The target was mannose-1-phosphate guanylyltransferase from an unclassified Sarcina.

Target sequence: MNNKRDRQKQLKYIELKTGWNDNGPAWIGFVRESHSGRMVYFNNHAFIRHSGEYSNYIDVESQEEYWISGVKKNGEDRHWAGGGIITIDKKAVNLYLSITGMKELPKSRYRIESIKDVFPVERINGVLNGKNIASKKENI

Starting minibinder sequence: MSELAKRIRHLLILIRIVASSDKSPSGRRLVREARRVARAARKDPNDRARELVREVYRRLLRRIAEDDEEEEEEEQ

Co-folded model of the target and the binder:
């Protein structure tokens, strides 16, 4: 079912949280959610939702903390003091412009890239059943 | 913050998810076991504690992922 409401619900802002005043990498792209909405998949990563003010998702493999939310209509998803570039999926550009009302993306704030639709449900299930959960022998 | 303390915090997050979403006897047993592991690891952070935390973390994740897949296959 290819309706605009479904595509808008899949469009997310994704930011890796690296510190208190965080300039970590950030993306705008399409995600997939599990039926419960607890799991989110994006760019060959899987995230699990939790409650928090600083982060609301954890990458299940790396355990890095993320902020993932719907995109804001005013285009101010990233805190301006951070100054970092948002990488937006080429497939999402027209929808994002429509949501925000912008006529074009300022190159000072956005980089357009093709982000592969890799939603790794089977790979993650395999890792959860096997040995690959341990990323390195010397960690944890 | 130590790497173990971070992993225990994340374990506690997954425990809350399973406790709220899975009221089956096996789900409740997993939650009780994972809570014991988290408390023990906080009290005595050693290599065995690290391995047990990793083990129950994987089991909680697997439980969450299986619940979503099972519902999808059954009705759709």
């Amino acid at each position: 079912m290819n309706n605009k409401r479904d595509r808008q619900k899949q469009l997310k802002y994704i930011e890796l949280k690296t510190g208190w005043n965080d300039n970590g990498p950030a993306w705008i792209g399409f995600v997939r959610e599990s039926h419960s909405g607890r799991m989110v998949y994006f760019n060959n990563h899987a995230f699990i939702r939790h409650s928090g003010e600083y982060s609301n998702y954890i990458d299940v493999e790396s355990q890095e903390e993320y902020w993932i939310s719907g995109v804001k209509k005013n285009g101010e998803d990233r805190h301006w003091a951070g100054g970092g570039i948002i990488t937006i999926d080429k497939k999402a550009v027209n929808l994002y412009l429509s949501i925000t009302g912008m006529k074009e993306l300022p190159k000072s704030r956005y980089r357009i890239e093709s982000i592969k639709d890799v939603f790794p449900v089977e790979r993650i299930n395999g890792v959860l059943n096997g040995k690959n959960i341990a990323s390195k022998k010397e960690n944890i | 913050m130590s790497e173990l303390a971070k992993r225990i915090r994340h374990l506690l997050i997954l425990i809350r998810i399973v406790a709220s979403s899975d009221k089956s006897p096996s789900g409740r047993r997993l939650v009780r076991e994972a809570r014991r592991v988290a408390r023990a690891a906080r009290k005595d952070p050693n290599d065995r504690a690290r391995e047990l935390v990793r083990e129950v973390y994987r089991r909680l994740l697997r439980r969450i992922a299986e619940d979503d897949e099972e519902e999808e296959e059954e009705e759709q």

All structures and binding effects described here were inferred by computation, not observed in experiments.

## Candidate 1: R62Y

The R62Y variant was predicted to lose affinity for the target. In the starting design, R62 on the binder's third helix lay against target residues L128 and N129. With tyrosine there, the complex could not be modelled reliably, so there were no new contacts to interpret. The starting design remained the incumbent.

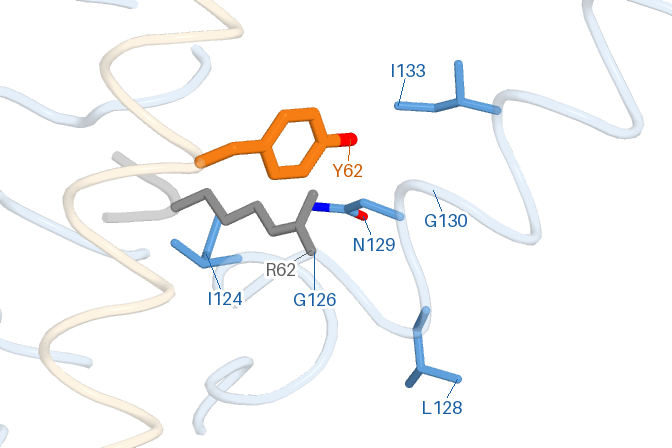
R62Y near target L128 and N129, with the old side chain in gray, the new one in orange and target residues in blue. These views use one predicted model apiece and draw its polar contacts as dashes; the text counts only contacts that most of the models share.

## Candidate 2: L61A

Swapping in L61A left the design a stronger predicted binder. The leucine, on helix 3, had touched target V60 and L128, whereas alanine reached only L128. A gain from less contact suggests that leucine was too bulky to let the helix settle comfortably. The edit was carried forward.

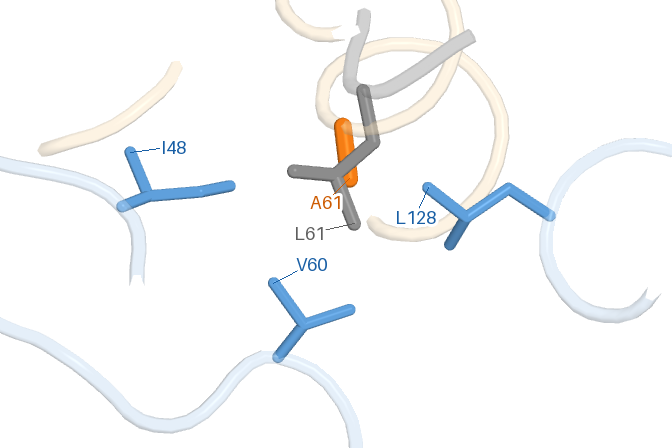
L61A beside target I48, V60 and L128.

## Candidate 3: A19E

With A19E, computed affinity was about level with the incumbent's. Neither side chain at this helix 1 position made a lasting contact with the target, which probably explains why the charge was tolerated. Elsewhere, binder I17 picked up target R38 and binder D68 hydrogen-bonded to the backbone of target S36, without evident benefit. Alanine stayed.

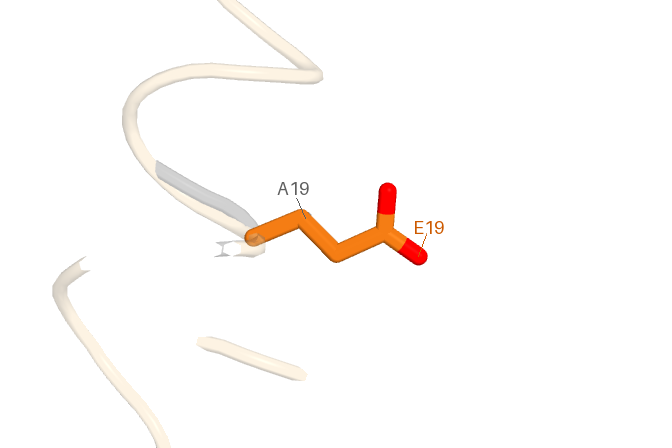
A19E, with no target residue near enough to be drawn.

## Candidate 4: A65I

A65I was strongly favorable for predicted binding. Alanine on helix 3 already met target M39, and isoleucine kept that partner, presumably covering the flexible, nonpolar methionine more fully. Binder D68 also came against M39 and binder I17 against target R38, while binder E75 lost a hydrogen bond to target H35. This became the incumbent, carrying L61A and A65I.

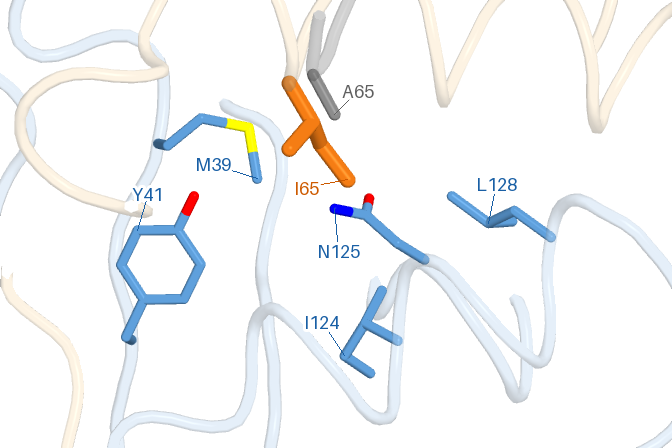
A65I among target M39, Y41, I124, N125 and L128.

## Candidate 5: R62L

The R62L variant was expected to bind less tightly. In this incumbent, the arginine rested on target L128 and N129 and hydrogen-bonded to both, in the case of L128 through its backbone. Leucine kept the same neighbors, but its side chain could make neither bond, and the binder shifted on the target. Those polar links probably helped hold helix 3 in place, and the arginine was retained.

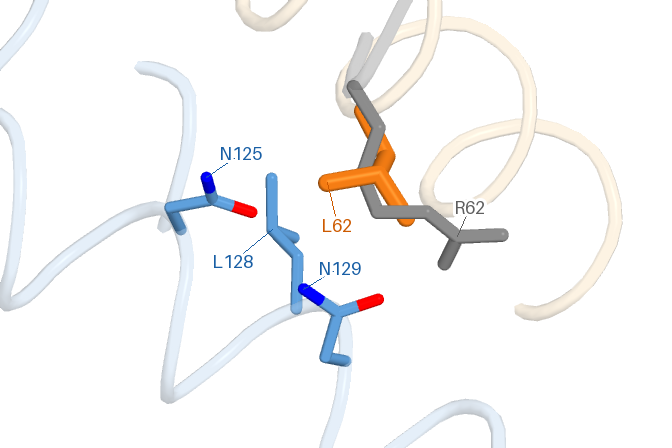
R62L beside target N125, L128 and N129.

## Candidate 6: E71Y

Introducing E71Y gave an about equally good binder in the prediction. The glutamate, toward the end of helix 3, had no stable partner, while tyrosine reached target H35. Aromatic rings can pair well with histidine, but this contact apparently added little, and the edit was not kept.

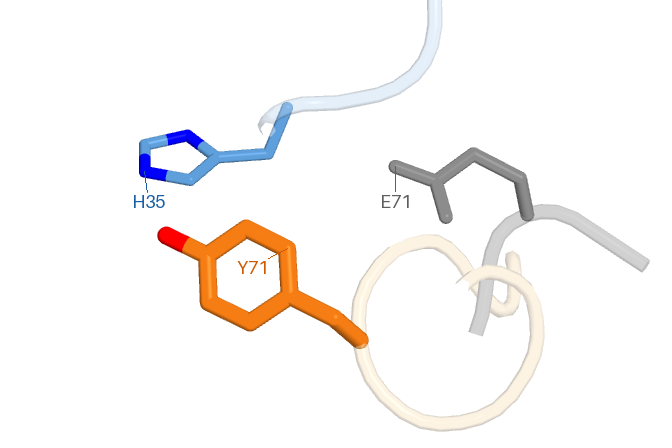
E71Y near target H35, with the old binder laid onto the new pose.

## Candidate 7: D68T

Next came D68T, which raised predicted affinity over the incumbent's. The aspartate on helix 3 had hydrogen-bonded to target S36 and leaned on target M39. Threonine gave up the bond but stayed against M39, and binder E75 gained contact with target H35. A small, uncharged residue with a methyl group probably suited the methionine better than a carboxylate did. D68T joined the incumbent.

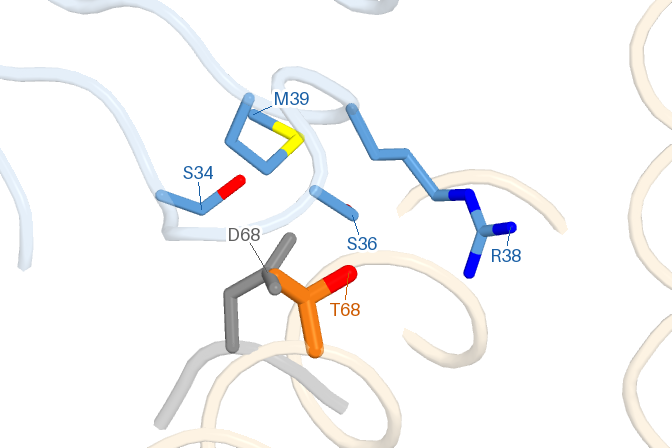
D68T among target S34, S36, R38 and M39.

## Candidate 8: R62L alongside T68

R62L, now tried with T68 in the binder, was unfavorable for modelled binding. Arginine had contacted target L128 and N129, with a hydrogen bond to the latter. Leucine lay against target N125 and L128 and let go of N129. As before, nonpolar contact seemed a poor substitute for arginine's polar tip, and the incumbent stood.

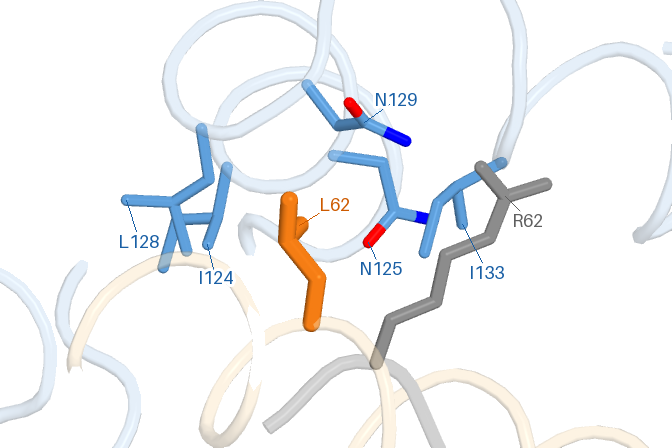
R62L with target I124, N125, L128, N129 and I133.

## Candidate 9: I64L

The I64L variant was predicted to lose a great deal of affinity. Isoleucine on helix 3 had nestled against target R38 and I48, but the leucine variant gave no trustworthy binding arrangement. The two residues differ only in branching, so shape may matter greatly here, although there were no new contacts to confirm it. The edit was dropped.

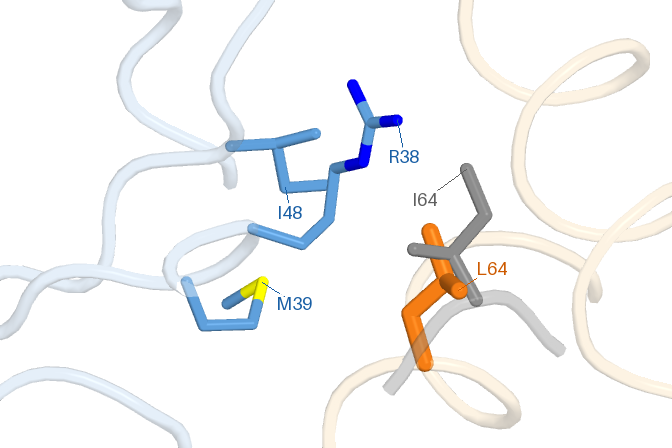
I64L beside target R38, M39 and I48.

## Candidate 10: R58I

Swapping in R58I left a much weaker predicted binder. Arginine on helix 3 had touched target L128; isoleucine kept that contact and added target N132 and I133. Binder R7 gained a hydrogen bond to target Q63, while binder R62 no longer rested against target N129. That loss, or the missing positive charge, may have contributed, but the contacts did not explain so large a drop. R58 stayed.

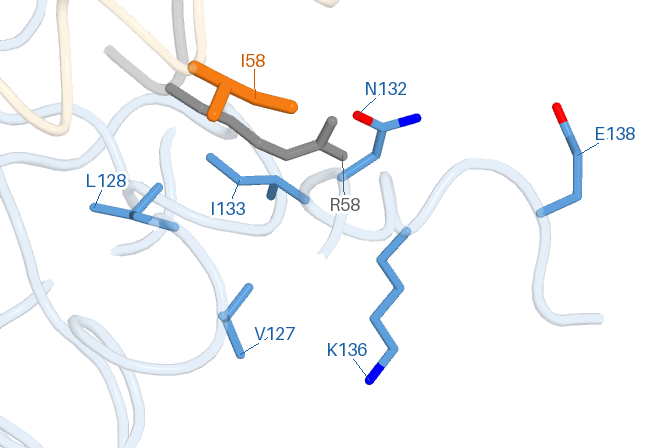
R58I near target V127, L128, N132 and I133.

## Candidate 11: I64V

With I64V, computed affinity fell below the incumbent's. Valine preserved isoleucine's branching near the backbone and still met target R38 and I48, but with one carbon fewer it probably filled the space less well. Taken with the leucine result, this suggested that the site preferred both the size and the shape of isoleucine, which was retained.

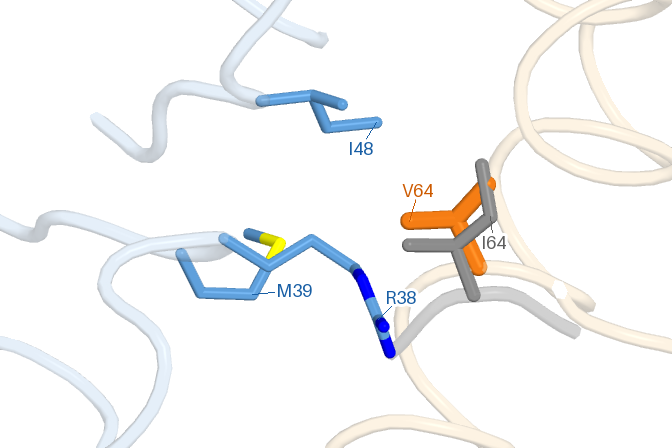
I64V beside target R38, M39 and I48.

## Candidate 12: E75H

E75H was roughly neutral for predicted binding. At the binder's penultimate position, glutamate and histidine both lay against target H35. The negative charge therefore seemed dispensable, but the ring offered no advantage, and the incumbent was unchanged.

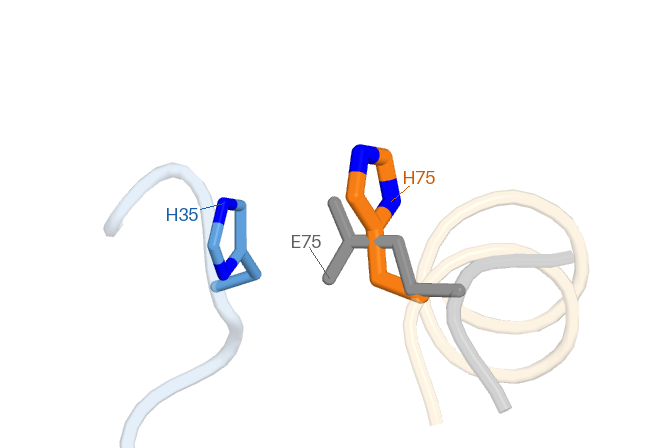
E75H next to target H35.

## Candidate 13: E75D

The E75D variant was expected to keep about the incumbent's affinity. The shorter aspartate only grazed target H35, where glutamate had rested against it. That the contact could fade without a clear cost implied that the tip of helix 3 contributed little. Glutamate stayed.

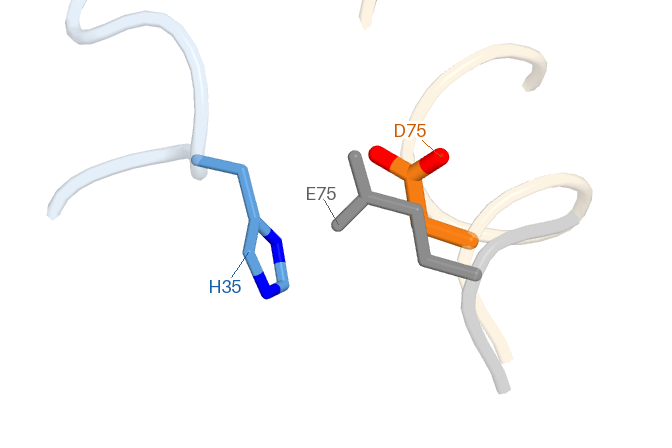
E75D next to target H35.

## Candidate 14: I13L

Introducing I13L made the design a weaker binder in the model. On helix 1, both isoleucine and leucine sat against target H50 and I58, so the partners alone did not account for the loss. The isoleucine's branching may have matched that surface more closely. The edit was set aside.

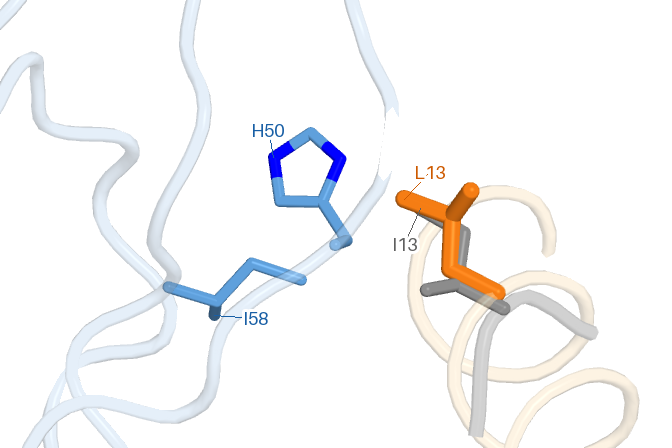
I13L beside target H50 and I58.

## Candidate 15: T68W

For T68W, predicted affinity was far below the incumbent's. Tryptophan kept threonine's contact with target M39 and added target S34, and binder E69 reached target V121. However, binder E72 and E75 both parted from target H35. The bulky indole probably pushed the end of helix 3 away from that target loop. Threonine was retained.

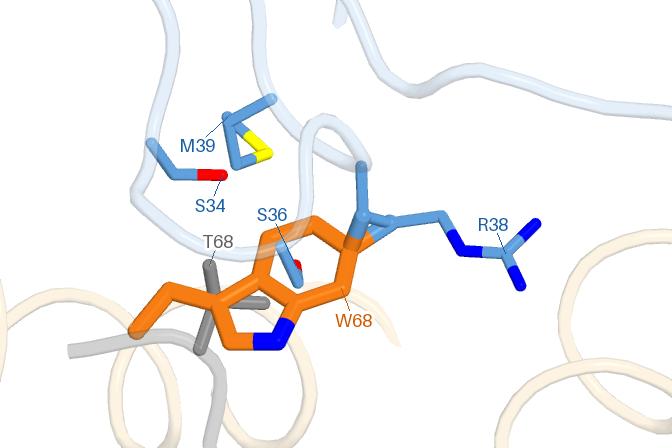
T68W among target S34, S36, R38 and M39.

## Candidate 16: E72D

E72D was favorable for predicted binding. Late in helix 3, both acids lay against target S34 and H35 and hydrogen-bonded to the H35 backbone. The unchanged contacts left the gain unexplained, although a shorter side chain may give up less freedom in making the same bond. The edit was kept.

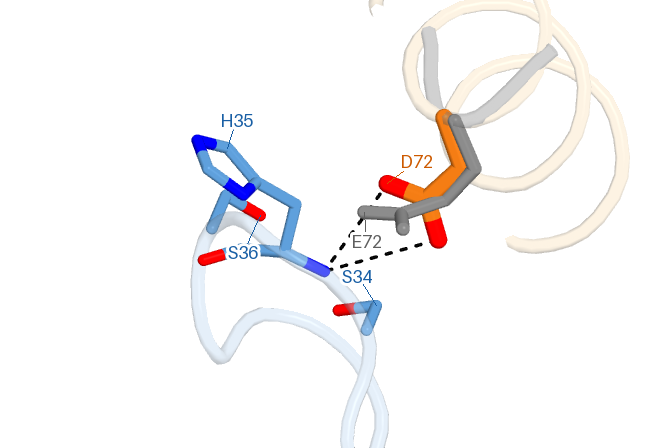
E72D beside target S34, H35 and S36.

## The resulting design

The best design overall combined L61A, A65I, D68T and E72D. It was predicted to bind far better than the starting design, and its interface was modelled with confidence.

Final sequence: MSELAKRIRHLLILIRIVASSDKSPSGRRLVREARRVARAARKDPNDRARELVREVYRRLARRIIEDTEEEDEEEQ

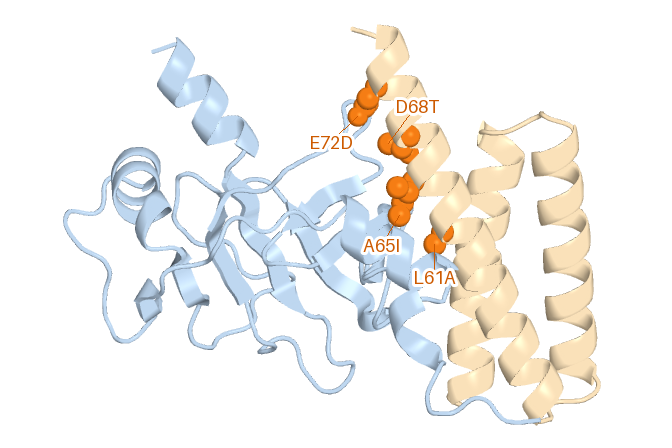
The whole final complex, with the target in pale blue, the binder in pale orange and side chains that differ from the start as orange spheres.

## What the target wants

The predictions favored a binder that engaged the target with two helices. On helix 1, binder I13, L14 and I17 covered target H50, I58, I48 and R38, with isoleucine preferred to leucine at position 13. Binder R9 formed a salt bridge with target E65, binder H10 hydrogen-bonded to target Q63 and E65, and binder Y57 on helix 3 bonded to the backbone of target V60, though no edit tested these polar contacts.

Along the binder's helix 3, the predictions favored closely matched sizes: a small alanine at 61 against target L128, isoleucine at 64 against target R38 and I48, and isoleucine at 65 with a compact, neutral threonine at 68 against target M39. They also preferred arginines at 58 and 62 facing the target helix that bears L128 and N129, and a short aspartate at 72 by target S34 and H35.

The changes to avoid, by these predictions, were hydrophobic or aromatic replacements for those arginines, reshaping the isoleucines at 13 and 64, and bulk at 61 or 68. The edits at binder positions 19, 71 and 75 made little difference. Reaching more target residues was not enough to improve predicted binding; the gains came from adjusting side chains already at the interface.